Sequence changes in a minibinder against a Mycenaceae alcohol dehydrogenase GroES domain protein

The target was an alcohol dehydrogenase GroES domain protein from Mycenaceae.

Target sequence: MSIPTTAREYAYTEIGSFNNLIVREVPVPTPKANEVLVKTRAVSLQFRDLMVSNGTYPAQFPAHLVPCSDMAGEIVAVGPDVKGWKAGDRICANFMVDKIHNEFMSNEIANSALGGGIHGVLTEYRCFPAHCLVAIPSHLTYEEASTLPCAALTAYNALVPRFVHVWKLN

Starting binder: GELRYRLQNVLVIVFDDDDRKYYARTLIVLMPEEDVLPAFENLVLVIPLEDDRYAVLRGNGSVVATAAEVRAIASQ

The two are predicted to dock like this:
Amino acid sequence: MSIPTTAREYAYTEIGSFNNLIVREVPVPTPKANEVLVKTRAVSLQFRDLMVSNGTYPAQFPAHLVPCSDMAGEIVAVGPDVKGWKAGDRICANFMVDKIHNEFMSNEIANSALGGGIHGVLTEYRCFPAHCLVAIPSHLTYEEASTLPCAALTAYNALVPRFVHVWKLN
Amino acid sequence: GELRYRLQNVLVIVFDDDDRKYYARTLIVLMPEEDVLPAFENLVLVIPLEDDRYAVLRGNGSVVATAAEVRAIASQ
């Protein structure tokens, strides 16, 4: 499996109009020591992404914002300090996500959100800190996993080893 | 008060390495009621896809549209 040197990425030229989202060629990033490089397979869209598109999300946006927060993908490289992950692993990333759907929106929460104040996941390749990753259950597709919040995947993974162990022995 | 679930159509952008194409699928997902999109009919998200097609998300609905259809939305 070869990792390309460049890849395609979505970015807003300017926030405030849905017409400003473009696709551009960017360098594929190199993972830091505690990071993994992930090849994106699926990105699900949610209400926050509508707010960003229309300029109503209360964040200070980086230039050329990459939108979206909910992804599933495949690890293609790991940094030297990464433990417990390897190329080929199927994952979702939970990088300061999950604050919007049941909380008052504040600038602090919005400024730390993927696809808000931090570049998001609508890109072919992205690095993530290894501690942000959650394994995709083997019965889910990338598309299905991208639609689930990472908290739900974390709870499922904690239960499935016990559940599978108990049910299979019985 | 208690956690309730509703069915939600969720637009998903799929990254397919064959021919380096992106496409859109809609999945029906059972999700907590608090995660269901509110009916903000005036908000629009448009994601360019391949072959002059666009994924369009509006309120609780999504479609794959042509450039002409996107221009029509922009003129509303």

All structures and outcomes were computed predictions, with no laboratory measurement.

The first variant made the binder changes p.Leu30Pro and p.Leu43Met. Leu30 had no stable contact, while loop residue Leu43 lay against target Phe47, Leu50 and Asn54. Grafting both onto the starting design, the initial incumbent, left its predicted grip essentially unchanged. Met43 exchanged target Phe47 for Met51, perhaps an even hydrophobic trade.

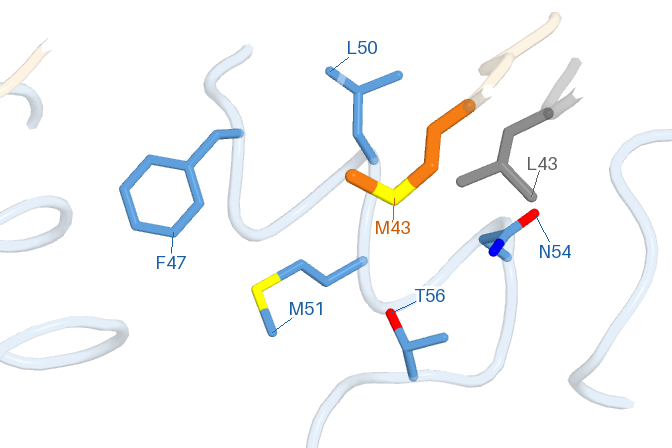
Binder p.Leu43Met (old side chain gray, new orange) with target Phe47, Leu50, Met51 and Asn54 (blue). Here and below, any dashes link polar atoms that lie close in one sampled model; the text goes by what most predictions agree on, which may be fewer bonds.

Next came p.Tyr22Ile, p.Met31Gln and p.Leu37Thr. Binder Tyr22, in strand 2, hydrogen-bonded to target Arg8 and Glu124 and touched Tyr10; Met31 had no steady partner; binder Leu37 met target Gln46 and Phe47. Introduced together, they produced a predicted gain in binding and were carried forward. Ile22 still touched target Arg8 and Tyr10, Gln31 grazed target Thr147, and Thr37 retained target Phe47. The tyrosine's hydrogen bonds seemed dispensable, but no single change could be credited.

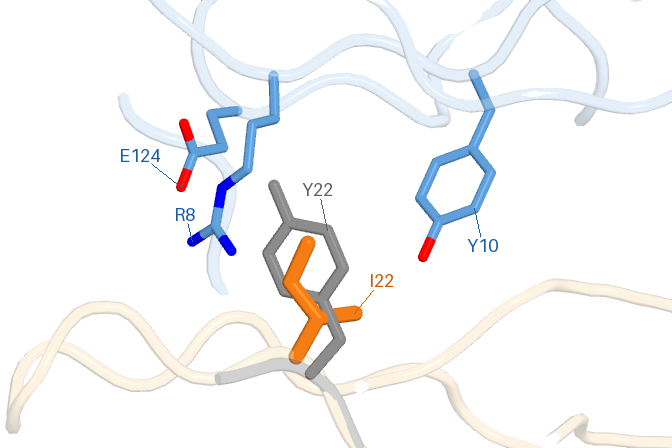
Binder p.Tyr22Ile with target Arg8, Tyr10 and Glu124.

The third variant combined p.Ile28Thr, beside target Leu169, p.Glu34Tyr, at a loop position without contacts, and p.Leu43Met again. The modelled interaction was undisturbed, and the incumbent stayed. Thr28 only brushed the target, Tyr34 found no partner, and Met43 repeated its earlier exchange, suggesting tolerant positions.

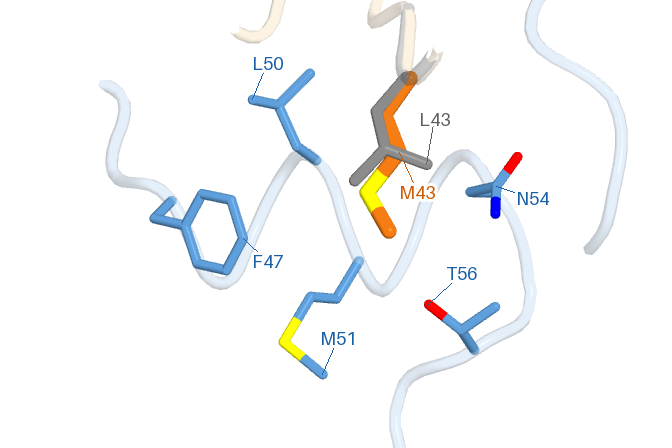
Binder p.Leu43Met with target Phe47, Leu50, Met51 and Asn54.

The next pair, p.Ile47Val and p.Glu50Asp, concerned strand 3. Ile47 touched target Tyr10, Leu21, Leu45 and Leu122, and binder Glu50 formed a salt bridge with target Arg8. Predicted binding hardly changed, and neither was kept. Val47 lost target Leu45 and Leu122, but Asp50 preserved the bridge; the remaining contacts apparently sufficed.

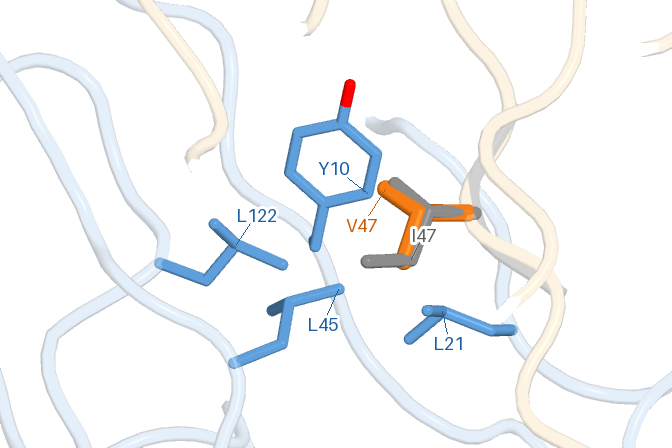
Binder p.Ile47Val with target Tyr10, Leu21, Leu45 and Leu122.

The fifth variant carried p.Leu27Phe, p.Val44Ile and p.Leu57Pro. Leu27 lay on target Glu143 and Glu144, Val44 on target Phe18, and Leu57 on target Leu45 and Leu50. Grafting these onto the incumbent greatly loosened its predicted grip. The binder could not be placed reliably. Proline, lacking a backbone amide hydrogen, may have disrupted strand 4, although its effect was not isolated.

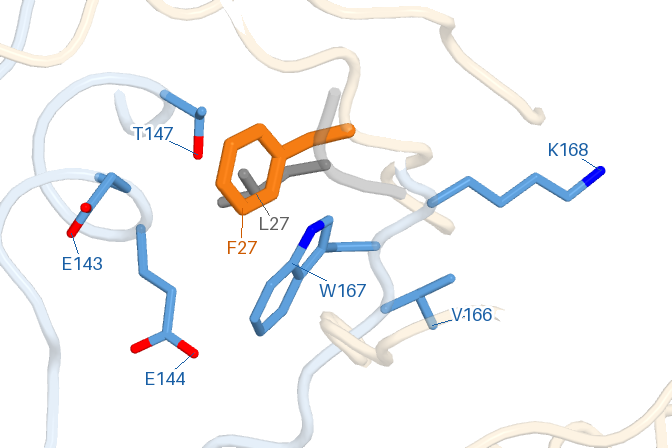
Binder p.Leu27Phe with target Glu143, Glu144 and Thr147.

The changes p.Val12Ile and p.Ile22Leu altered a strand 1 valine touching target Ser44 and Glu143, and the isoleucine touching target Arg8 and Tyr10. In the incumbent, they produced a loss in predicted binding. Both positions kept their partners and Ile12 added target Thr147, while binder Arg20 left target Pro4. Crowding at position 12 was possible, but the contacts gave no clear explanation.

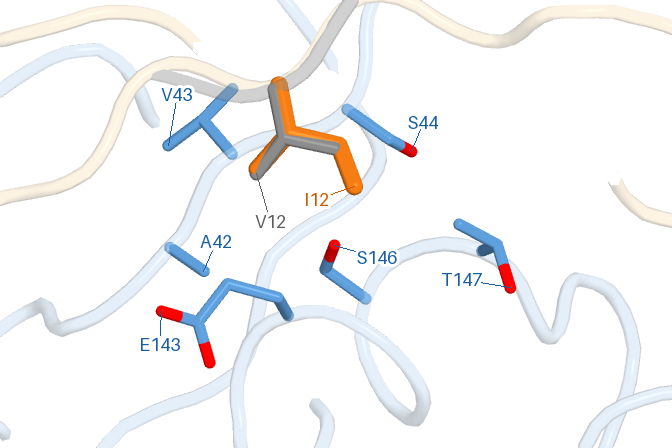
Binder p.Val12Ile with target Ser44, Glu143 and Thr147.

The seventh variant joined p.Asp17Glu to p.Ile22Leu and p.Leu43Met. Loop residue Asp17 formed salt bridges with target Lys39 and Arg41. With these changes, the modelled interaction was severely undermined. The binder shifted, Glu17 and Leu22 held no stable contacts, and Met43 met target Leu45 and Leu50. The longer acid may have fitted the basic pair poorly, though its companions could have contributed.

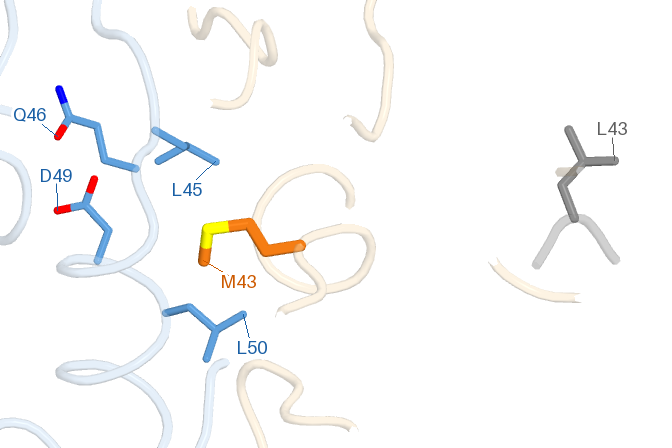
Binder p.Leu43Met with target Leu45 and Leu50, the old binder superposed on the new pose.

Then came p.Ile13Gly, p.Thr26Leu and p.Glu50Gln. Ile13 paired its backbone with target Val43 and touched target Leu122, Thr26 grazed target Leu169, and Glu50 bridged to target Arg8. The combination hurt predicted binding badly, leaving no dependable arrangement of the complex. Flexible glycine plausibly weakened the strand pairing, while glutamine removed the bridging charge.

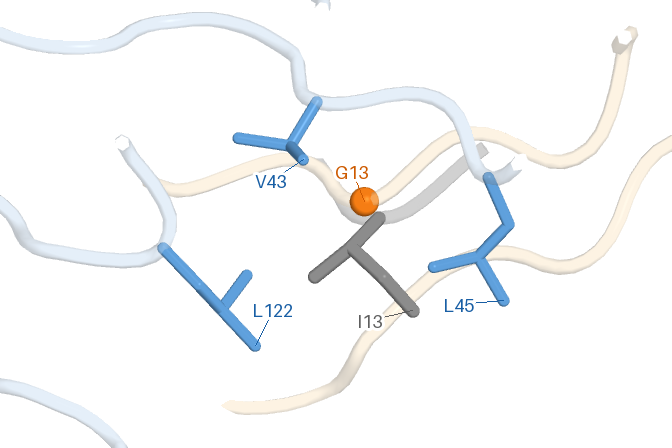
Binder p.Ile13Gly with target Val43, Leu45 and Leu122.

The ninth variant comprised p.Leu11Arg and p.Lys21Ser. Leu11 engaged target Leu45 through backbone hydrogen bonding and packing; Lys21 skimmed target Arg8. Adding both loosened the incumbent's predicted grip. Those contacts survived, although binder Arg20 lost target Pro4. Placing a charge against a hydrophobic leucine may have been the cost.

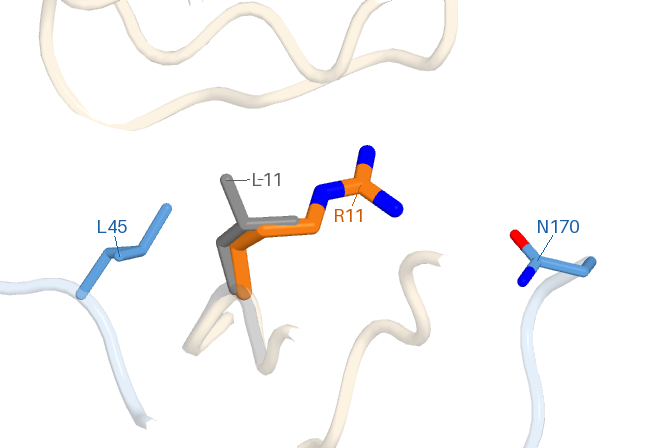
Binder p.Leu11Arg with target Leu45 and Asn170.

Next were p.Val29Ala and p.Val44Leu. Val29 touched target Thr147, while Val44 touched target Phe18 and hydrogen-bonded through its backbone to target Ser53 and Asn54. Introduced into the incumbent, they produced a predicted gain in binding and were retained. Those contacts persisted, binder Gln31 gained hydrogen bonds to target Gln46 and the Thr147 backbone, and binder Glu34 reached target Phe47 as binder Leu43 left it. The smaller alanine may have let its neighbours settle closer, but neither change was tested alone.

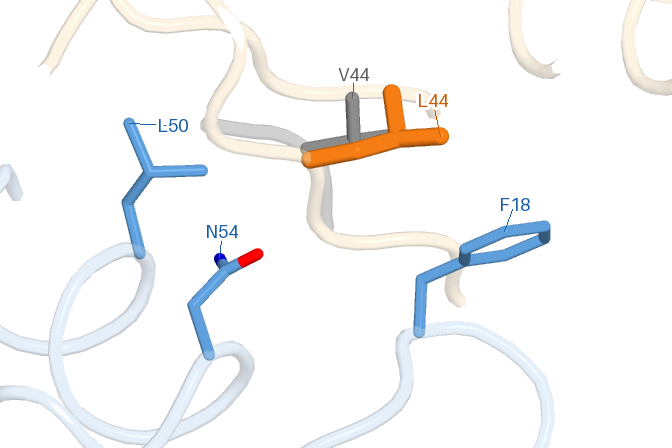
Binder p.Val44Leu with target Phe18, Leu50 and Asn54.

The eleventh variant paired p.Ile22Leu, facing target Arg8 and Tyr10, with p.Leu43Gly, facing target Leu50 and Asn54. The computed interaction was largely undisturbed, and the incumbent stayed. Leu22 kept both partners, Gly43 scarcely reached the target, and binder Arg25 lost its salt bridge to target Glu143. The side chain at 43 thus appeared dispensable, and leucine at 22 tolerable here.

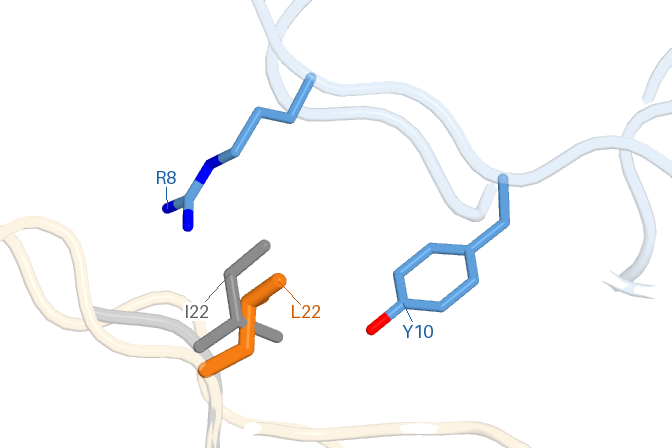
Binder p.Ile22Leu with target Arg8 and Tyr10.

The following set was p.Ile22Ala, p.Leu27Gln and p.Glu50Leu. Ile22 and Glu50 both engaged target Arg8, while Leu27 rested on target Glu143 and Glu144. Predicted binding suffered greatly. Ala22 only brushed target Tyr10, Gln27 met target Glu144 and Thr147, and Leu50 touched target Arg8 and Val23 without a salt bridge. Losing both packing and charge pairing around that arginine was a plausible cause.

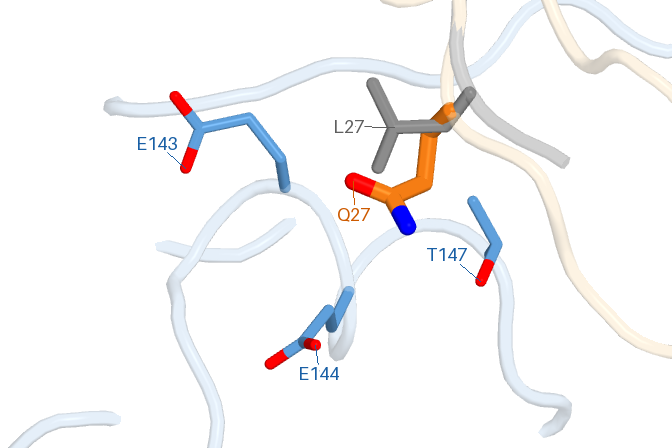
Binder p.Leu27Gln with target Glu143, Glu144 and Thr147.

The thirteenth variant made p.Phe40Lys and p.Leu57Met. Phe40, in helix 1, touched target Phe47, and Leu57 touched target Leu45 and Leu50. Grafting them in left the predicted grip about the same, and neither was kept. Both held their partners, with Met57 adding target Gln46. Lysine's aliphatic stem probably stood in for the ring.

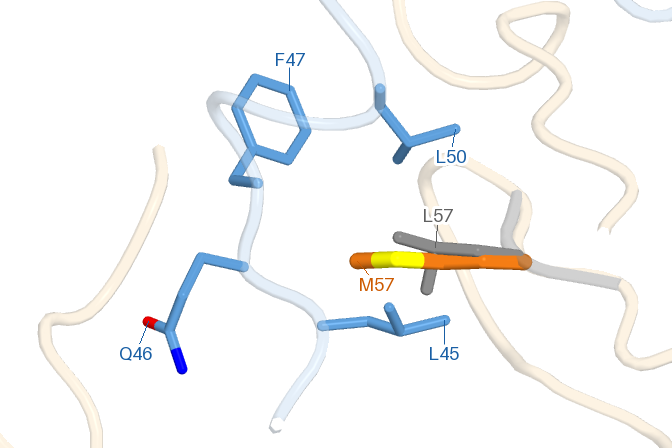
Binder p.Leu57Met with target Leu45, Gln46 and Leu50.

The changes p.Arg25Lys, p.Leu44Ile and p.Leu49Trp affected, respectively, the bridge to target Glu143, the packing against target Phe18 and a glancing contact with target Tyr10. Together they produced a large loss in predicted binding. All three kept their contacts, but binder Glu50 lost its bridge to target Arg8. Bulky tryptophan next door may have displaced it, though the cause remained uncertain.

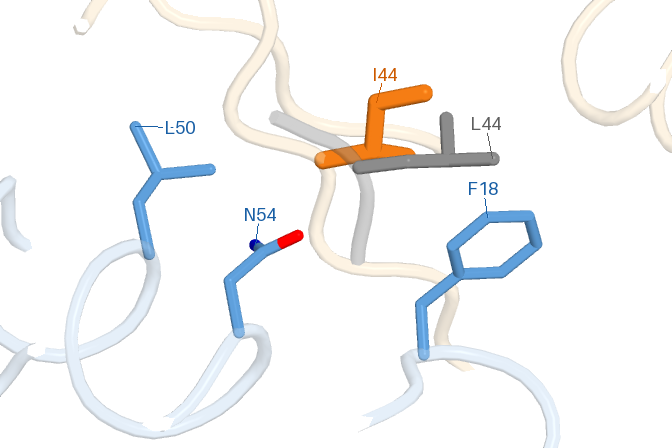
Binder p.Leu44Ile with target Phe18, Leu50 and Asn54.

The fifteenth variant carried p.Pro48Met and p.Leu49Val. Pro48 lay against target Tyr10 and made a backbone hydrogen bond to it, while Leu49 grazed it. The modelled interaction was about as strong as before, and the incumbent stayed. Met48 lost the packing but kept the hydrogen bond, suggesting that the proline ring was not essential.

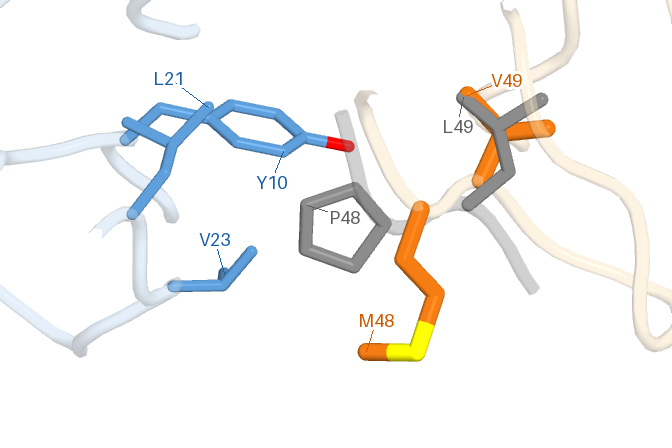
Binder p.Pro48Met and p.Leu49Val with target Tyr10, Leu21 and Val23.

The next pair was p.Ile13Val and p.Phe40Gln. Ile13 paired with the backbone of target Val43 and touched target Leu45 and Leu122; Phe40 touched target Phe47. The changes helped predicted binding and were carried forward. Both new residues kept the same partners, so these contacts did not explain the gain, although valine is well suited to a strand.

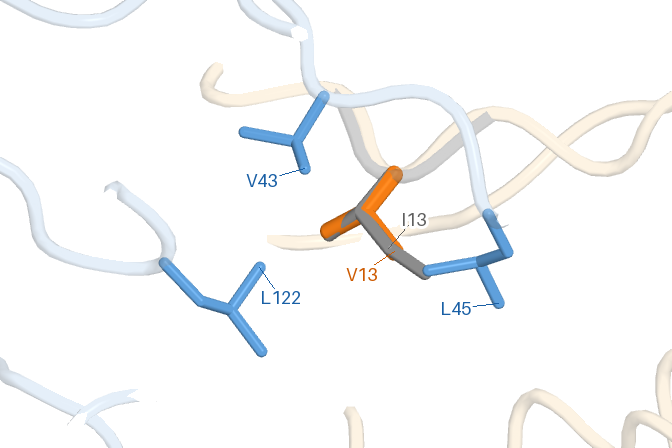
Binder p.Ile13Val with target Val43, Leu45 and Leu122.

This variant was the best overall, with a confidently modelled interface and far better predicted binding than the start. It carried p.Ile13Val, p.Tyr22Ile, p.Val29Ala, p.Met31Gln, p.Leu37Thr, p.Phe40Gln and p.Val44Leu.

Final binder: GELRYRLQNVLVVVFDDDDRKIYARTLIALQPEEDVTPAQENLLLVIPLEDDRYAVLRGNGSVVATAAEVRAIASQ

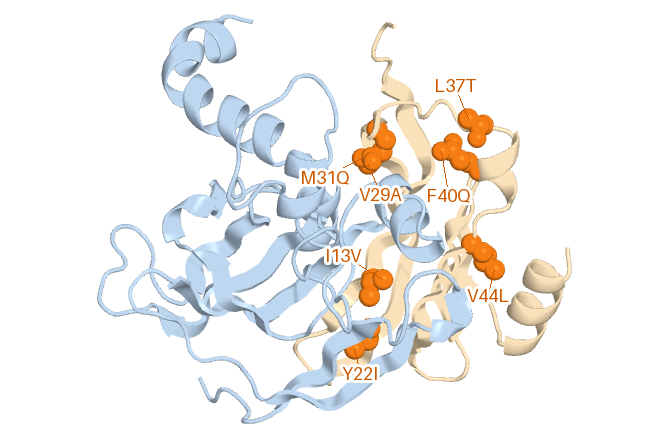
The final complex, with the target pale blue, the binder pale orange and side chains differing from the start as orange spheres.

The predictions favored a hydrophobic binder strand whose Leu11, Val13 and Phe15 paired with the backbone of target Leu45, Val43 and Arg41. They also favored aliphatic side chains at binder positions 44 to 47, covering target Phe18, Leu50, Tyr10 and Leu21, with binder Ile22 against target Arg8 and Tyr10. Around this core, binder Asp17 paired with target Lys39 and Arg41, an acid at binder position 50 met target Arg8, and small Ala29 and hydrogen-bonding Gln31 faced target Thr147. Binder positions 40, 43 and 48 were permissive. Although changes were only tested in combination, the predictions argued against glycine at 13, proline at 57, a charge at 11, added bulk at 12 or 49, a longer acid at 17, isoleucine at 44, replacing Leu27, and removing the charge at 50.